User: How does a small binder grip a site where exposed strands and loops mix greasy methionines and prolines with acids, amides and backbone groups? The target is a DUF2591 domain-containing protein, and the binder is a 65-residue minibinder.

Target: MSTVEMKTADLIGPALDWAVAVIEGYDLMKHPFRRAFIPNFGYCDYSPSTNWNFGGPLIEKYKLDIGAPMENIPGQWNANTEWGHPMGTPGPTALIAACRAIVREWLGEIVSVPAELISMGGTE

Starting binder: MTRDELRRALAGMVTPEEATPAEVDEIVARFLEDLPHSGFQPTSPSDTLALLGRYARWVIRRLRR

Folding the sequences together gives this model.
Amino acid sequence: MSTVEMKTADLIGPALDWAVAVIEGYDLMKHPFRRAFIPNFGYCDYSPSTNWNFGGPLIEKYKLDIGAPMENIPGQWNANTEWGHPMGTPGPTALIAACRAIVREWLGEIVSVPAELISMGGTE
Amino acid sequence: MTRDELRRALAGMVTPEEATPAEVDEIVARFLEDLPHSGFQPTSPSDTLALLGRYARWVIRRLRR
């Protein structure tokens, strides 16, 4: 399986969800792709960056600070972990910012992502 | 905004118990160093000050631990 290095700040969609899954201990590259057994939800798609059922618990678990876009910076939500960089992490939605902030803290500024996940919704 | 403008603004947002004048100066200096690499691109003084306030709150919170 080939991988592509990506900046955590550019992660979106399946690549971002996969990176969060790695941190949470779910293997989304097993068959079928993007699905795993998730406690309390069963066998399902794991999409914390777009689904509040999965993303909301992460906000609580990691004690994230979430900030709405500022007056003149539309679409730049801010998220930070308890010990994250003081500038925080931007994202186009609250969940994308939140997931990026978690990935940044646990996996760093650069992540090696399975190439298959890039073509599914890669970058924005 | 200049460093001096940001320093005066932040000094008005905090008490000396929250951050000393030296800490305020350091927070502003680090903010200016970090901002270009942050992915945030404020387009007005009010947005810049809002980012500074948020930045400072996180730094101060960690100093008080």

Expert: It has to cover the nonpolar surface while giving any polar groups it buries a substitute for water. All the structures and binding outcomes here are computed, not measured. Each design is compared with the running best, initially the starting binder.

User: The binder's Tyr55, in helix 3, rests on the target's Pro86 and Met87. What is the expected affinity change for Tyr55 to Phe?

Expert: A predicted decrease, with no reliable bound pose. Only the hydroxyl is removed, so it may matter, although the contacts don't show how.

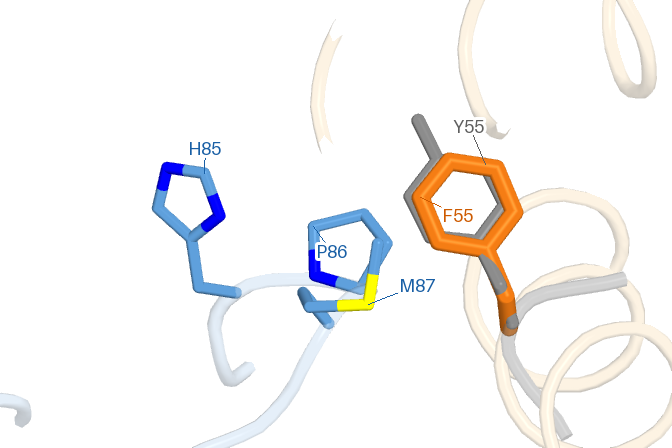
Tyr55 to Phe near the target's His85, Pro86 and Met87, with the old side chain gray, the new one orange and target residues blue. In every panel, a dashed line is a polar contact in that particular model; the text counts only contacts that most of the models share.

User: Arg54, on the same binder helix, touches the target's Asn78. How does Arg54 to His affect the bound state?

Expert: It is essentially unaltered in the model, so Arg stays. His touches Asn78 and the target's Asp65, while the binder's Arg57 gains a salt bridge to Asp65, possibly compensating.

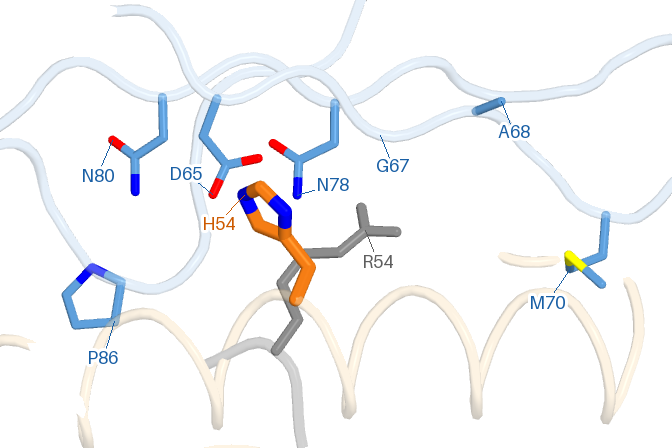
Arg54 to His, with target residues including Asp65 and Asn78.

User: The binder's Arg61, further along helix 3, forms a salt bridge with the target's Asp65. What's the binding verdict on Arg61 to Ala?

Expert: Indifferent: no real change is predicted, and Arg stays. Ala makes no lasting contact, but the binder's Arg54 takes over the bridge. Asp65 can apparently draw on several nearby arginines.

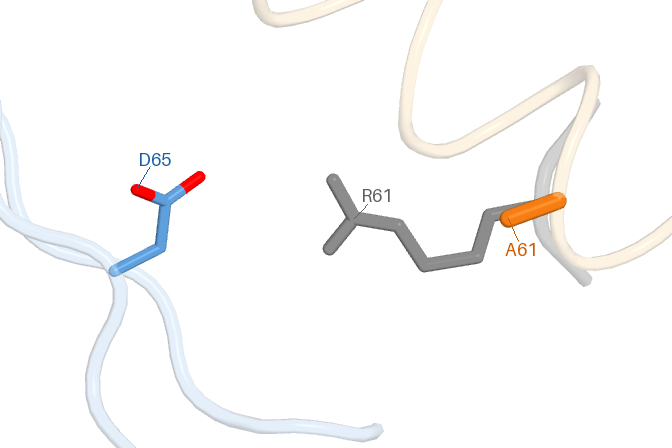
Arg61 to Ala beside the target's Asp65.

User: Phe40, in a binder loop, lies against the target's Gln76, Asn78, Met87, Thr89 and Pro90. Does binding survive Phe40 to Leu intact?

Expert: No, it is predicted to weaken, and the model finds no convincing placement. Leu is hydrophobic too, but probably cannot cover this broad patch as a flat ring does.

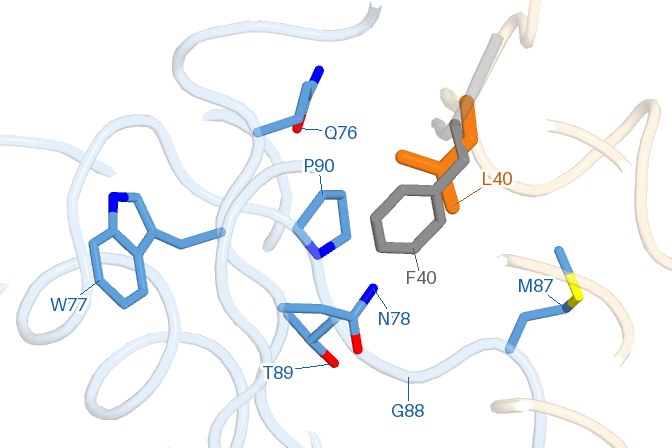
Phe40 to Leu, with target residues including Gln76, Asn78, Met87 and Pro90.

User: The binder's Phe31, in helix 2, contacts the target's Met87. What's the verdict on Phe31 to Gln?

Expert: Unfavorable, with weaker predicted binding and an uncertain pose. Aromatic rings pair well with methionine's polarizable sulfur, and an amide is presumably a poor substitute.

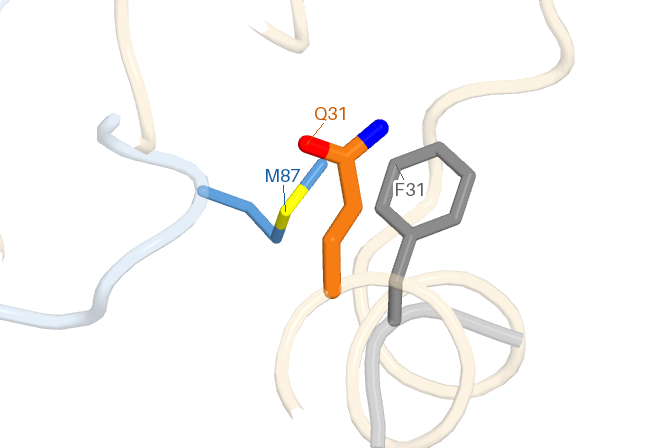
Phe31 to Gln beside the target's Met87.

User: The binder's Asp47, in helix 3, touches the target's Met70, Asn72 and Ile73, hydrogen-bonds to the Asn72 backbone and sits near the like-charged Glu71. How is affinity expected to respond to Asp47 to Asn?

Expert: With no predicted change to speak of, so Asp remains. Asn only grazes Glu71 and Ile73. Relief of the repulsion may offset the lost contacts.

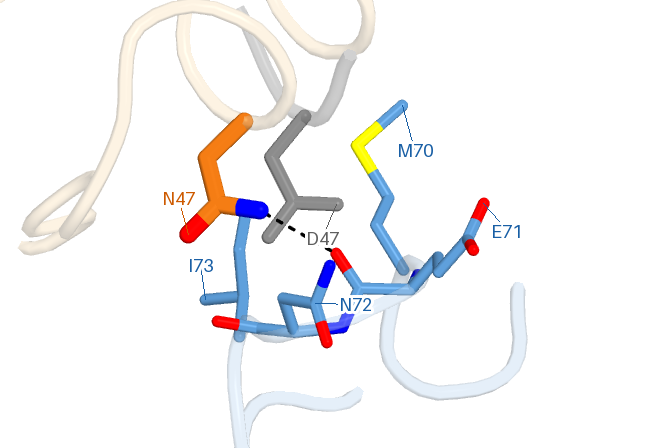
Asp47 to Asn with the target's Met70, Glu71, Asn72 and Ile73.

User: Ser38, in the binder's loop, touches the target's Met87. What does Ser38 to Phe do to the bound state?

Expert: The model has it destabilized, without a trustworthy pose. Other binder side chains already surround Met87, so there may be no room for another ring.

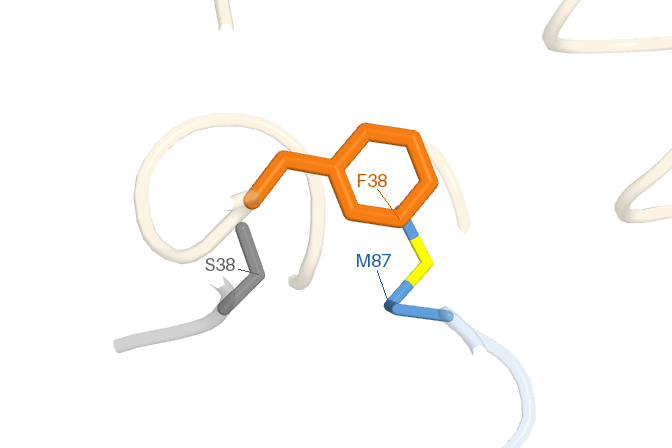
Ser38 to Phe next to the target's Met87.

User: The binder's Trp58, in helix 3, hydrogen-bonds to the target's Asp65 and packs against it, Asn80 and Pro86. What's the binding verdict on Trp58 to Arg?

Expert: Favorable: much stronger predicted binding, making this the running best. Arg forms a salt bridge with Asp65 and hydrogen-bonds to the target's Asn78 and the backbone of Pro86 and Met87, still touching Asn80 and Pro86. The binder's Leu51 also shifts from Met70 to Met87 on the target. A flexible polar side chain probably suits this acceptor-rich spot better than a bulky indole.

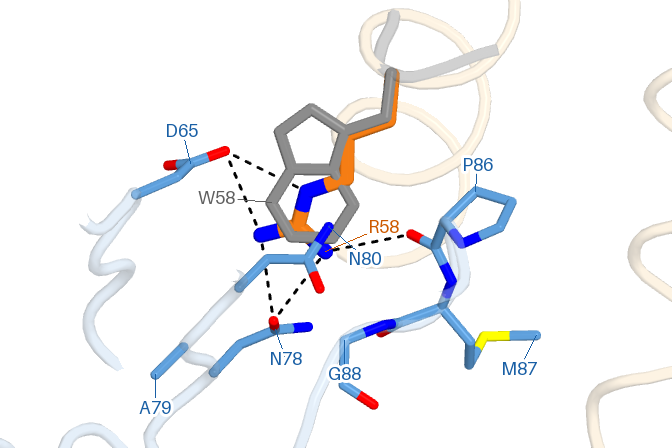
Trp58 to Arg, with target residues including Asp65, Asn78, Asn80, Pro86 and Met87.

User: With that salt bridge and those hydrogen bonds in place, does binding come through Arg58 to Phe intact?

Expert: No, it weakens in the prediction. Phe touches the target's Asp65, Asn80 and Pro86, likely covering polar groups without satisfying them. The binder's Arg61 bridges to Asp65, but that seems insufficient.

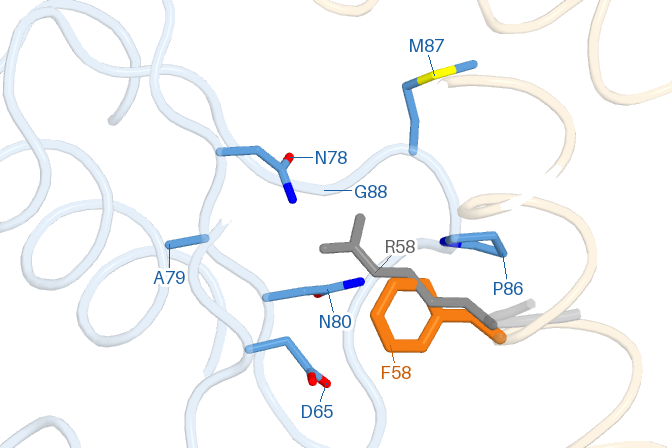
Arg58 to Phe, with target residues including Asp65, Asn80 and Pro86.

User: From the same Arg, paired with the target's Asp65, what's the verdict on Arg58 to Tyr?

Expert: Neutral. Predicted binding is about unchanged, and Arg is kept. Tyr packs like Phe but hydrogen-bonds to Asp65, while the binder's Arg54 bonds to the target's Asn78 and Met87 backbone. Together these may stand in for the Arg58 network. Trp also bonded to Asp65, so that bond alone is unlikely to suffice.

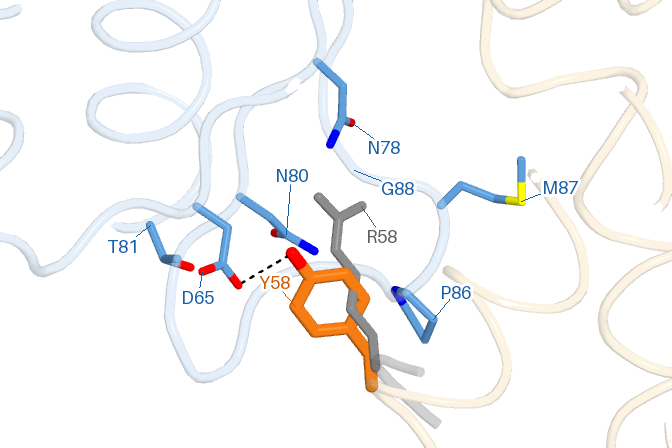
Arg58 to Tyr, with target residues including Asp65, Asn78, Asn80 and Pro86.

User: The binder's Phe40 now covers the target's Gly88 as well as its earlier patch. What affinity change is expected for Phe40 to Gly?

Expert: A computed decrease. Gly merely brushes the target's Ile73, and the binder's Leu35 and Leu51 lose contact with the target's Met87. As with Leu, the ring seems to be missed, and it may also steady the surrounding packing.

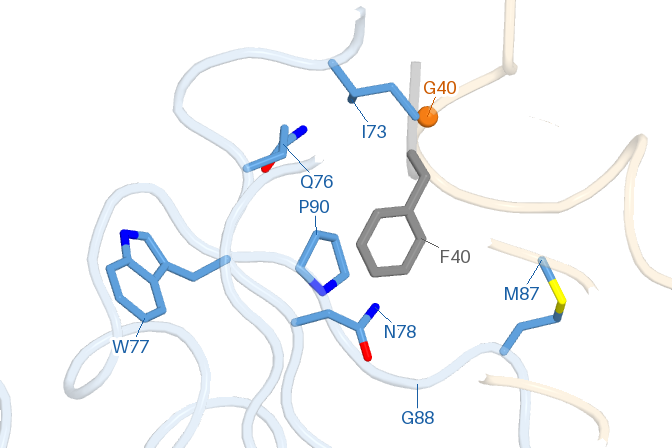
Phe40 to Gly, with target residues including Ile73, Gln76, Met87 and Pro90.

User: Back at the binder's Arg58, which links the target's Asp65, Asn78 and loop backbone, how does Arg58 to Thr affect the bound state?

Expert: It is about as stable in the model, and Arg stays. Thr touches only the target's Pro86, so the contacts don't explain the tie. The salt bridge is apparently dispensable, perhaps because a small polar residue leaves Asp65 hydrated.

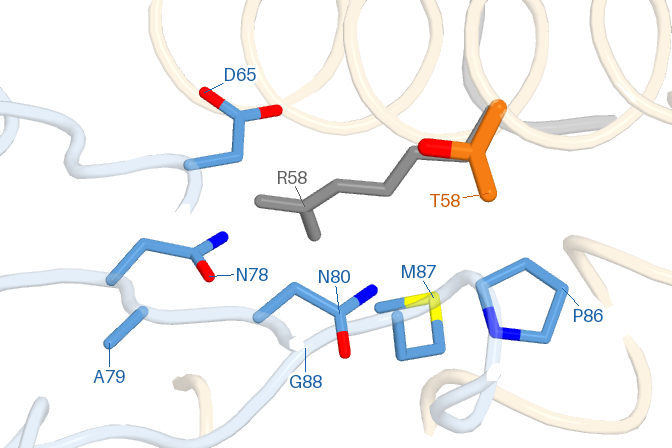
Arg58 to Thr, with target residues including Asp65 and Pro86.

User: The binder's Tyr55 still rests on the target's Pro86 and Met87. What's the binding verdict on Tyr55 to Trp?

Expert: Unfavorable: far weaker predicted binding. Trp keeps those contacts and adds the target's His85, so lost contact is no explanation. Given the Phe result, the position may need both Tyr's size and its hydroxyl.

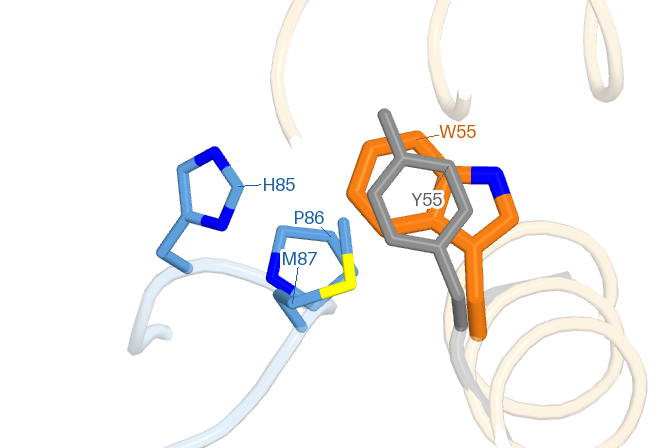
Tyr55 to Trp with the target's His85, Pro86 and Met87.

User: Does binding survive the replacement of the binder's Phe31, on the target's Met87, with Val?

Expert: No, it is predicted to weaken greatly, and no dependable pose emerges. Val is probably too short to reach Met87, and its beta branching could also unsettle the helix.

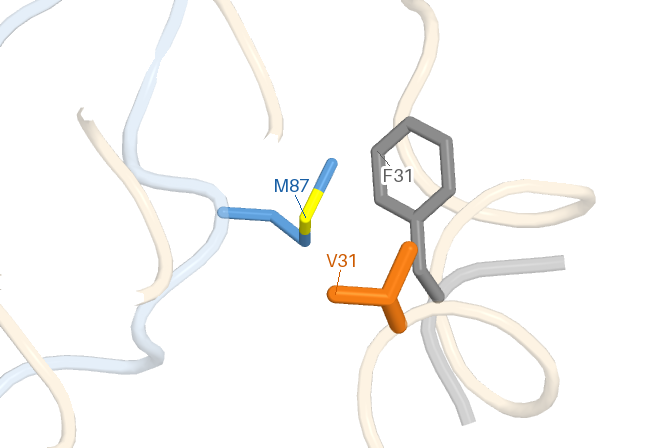
Phe31 to Val beside the target's Met87.

User: What's the verdict on Arg58 to Val, at the binder position that bonds to the target's Asp65 and Asn78?

Expert: Unfavorable, with weaker computed binding. Val touches only the target's Pro86, and the binder's Leu51 leaves the target's Met87. Val resembles Thr in shape, so this pair, like Phe and Tyr, suggests that a polar group helps here.

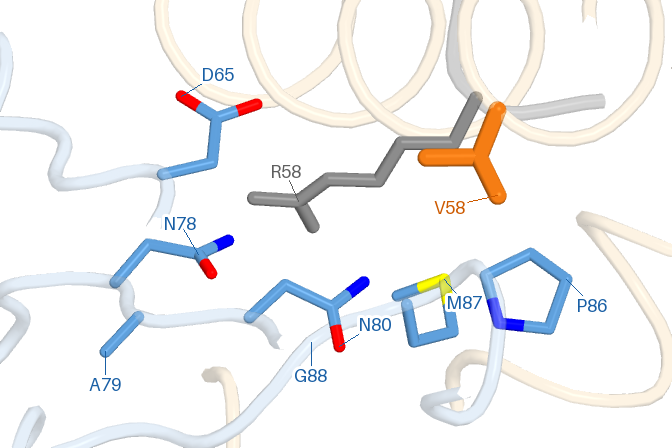
Arg58 to Val, with target residues including Asp65, Pro86 and Met87.

User: Again at the binder's ring on the target's Met87, what is the expected affinity change for Phe31 to Leu?

Expert: A predicted decrease. Leu hardly reaches Met87, and the binder's Leu35 and Ser38 lose it too, although its Asp34 gains that contact and its Phe40 shifts toward the target's Met70 and Ile73. Together with Gln and Val, this points to a need for Phe's reach and flat face.

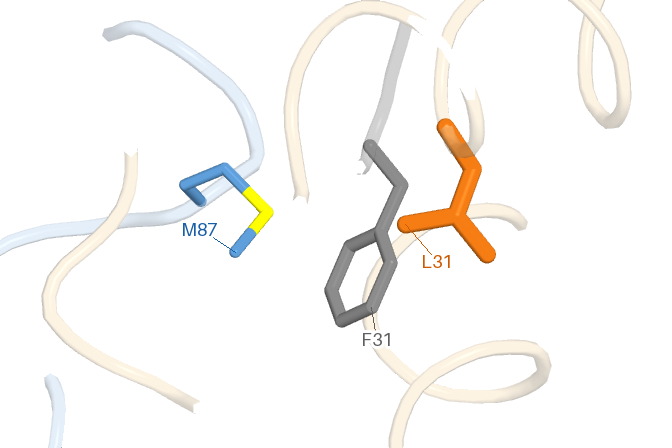
Phe31 to Leu beside the target's Met87.

User: The binder's Arg62, late in helix 3, lies on the target's Trp83 and hydrogen-bonds to the Gly84 backbone. What is the impact of Arg62 to Lys on the bound state?

Expert: It is predicted to be much the same, so Arg remains. Lys preserves both interactions, suggesting that either long, positively charged side chain will serve.

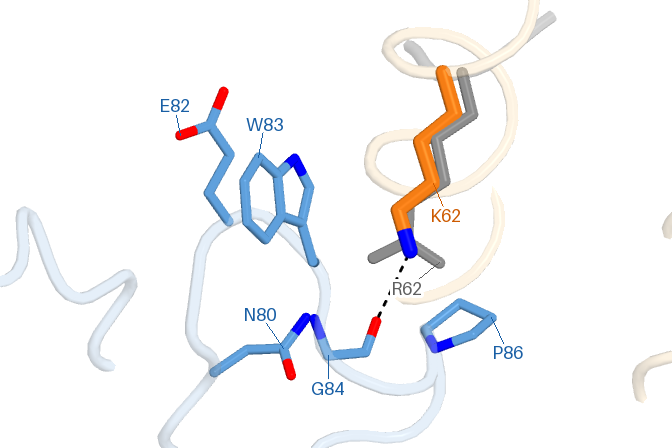
Arg62 to Lys, with target residues including Trp83 and Gly84.

User: The binder's Ala50, in helix 3, touches the target's Met70. What's the binding verdict on Ala50 to Asp?

Expert: Favorable: stronger predicted binding, and this becomes the running best. Asp still touches Met70, while the binder's Arg54 leaves the target's Asn78. The contacts don't account for the gain, though Asp might pair with Arg54 one helical turn away.

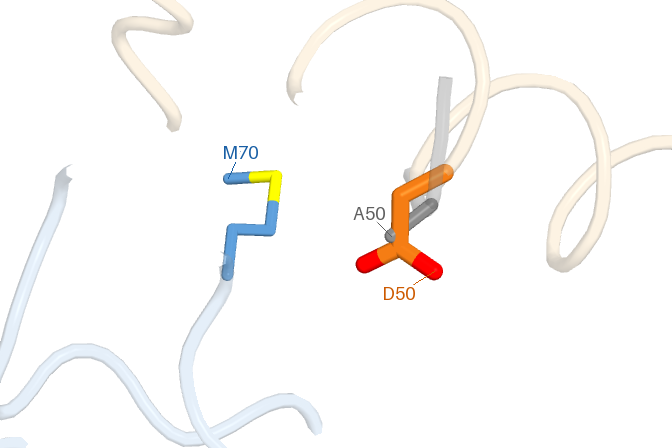
Ala50 to Asp beside the target's Met70.

User: Gly39, in the binder's loop, hydrogen-bonds through its backbone to the target's Gln76. Does binding survive Gly39 to Pro intact?

Expert: Yes, and it is predicted to improve, so the replacement is carried forward. Pro keeps the hydrogen bond and adds packing against the target's Pro90, while the binder's Asp34 gains contact with the target's Met87. Proline's restricted backbone may also hold the loop ready beside Phe40.

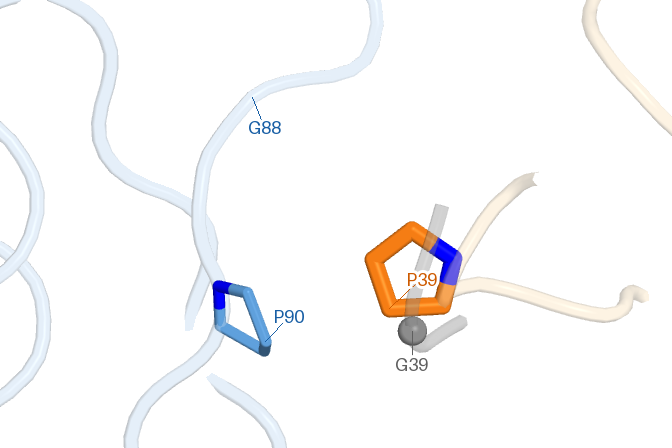
Gly39 to Pro with the target's Gly88 and Pro90.

User: Which design is best overall?

Expert: The one combining Trp58 to Arg, Ala50 to Asp and Gly39 to Pro. It has a confidently modelled interface and is predicted to bind far better than the starting binder.

Final binder: MTRDELRRALAGMVTPEEATPAEVDEIVARFLEDLPHSPFQPTSPSDTLDLLGRYARRVIRRLRR

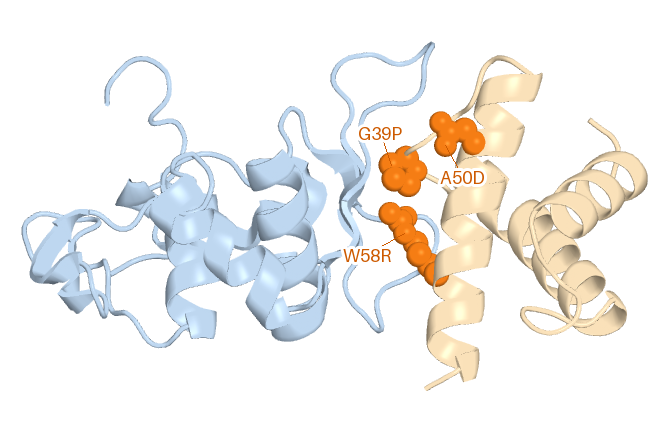
The whole final complex, with the target pale blue, the binder pale orange and the side chains that differ from the start as orange spheres.

User: What does this target want from a binder?

Expert: The predictions favor close packing around the target's Pro86 and Met87 and across to Pro90. On the binder, that means Phe31, Phe40 and Tyr55, with a small residue at 38 and Pro at 39. At binder position 58, facing the target's Asp65, they favor Arg, with Tyr or Thr about as good. Asp is preferred to Ala at 50, for unclear reasons, while 47, 54, 61 and 62 each tolerate the replacement tried.

The changes to avoid, by these predictions, are giving up the rings at 31 or 40, swapping Tyr55 for Phe or Trp, putting a bulky ring at 38, and placing Trp or a purely nonpolar side chain at 58.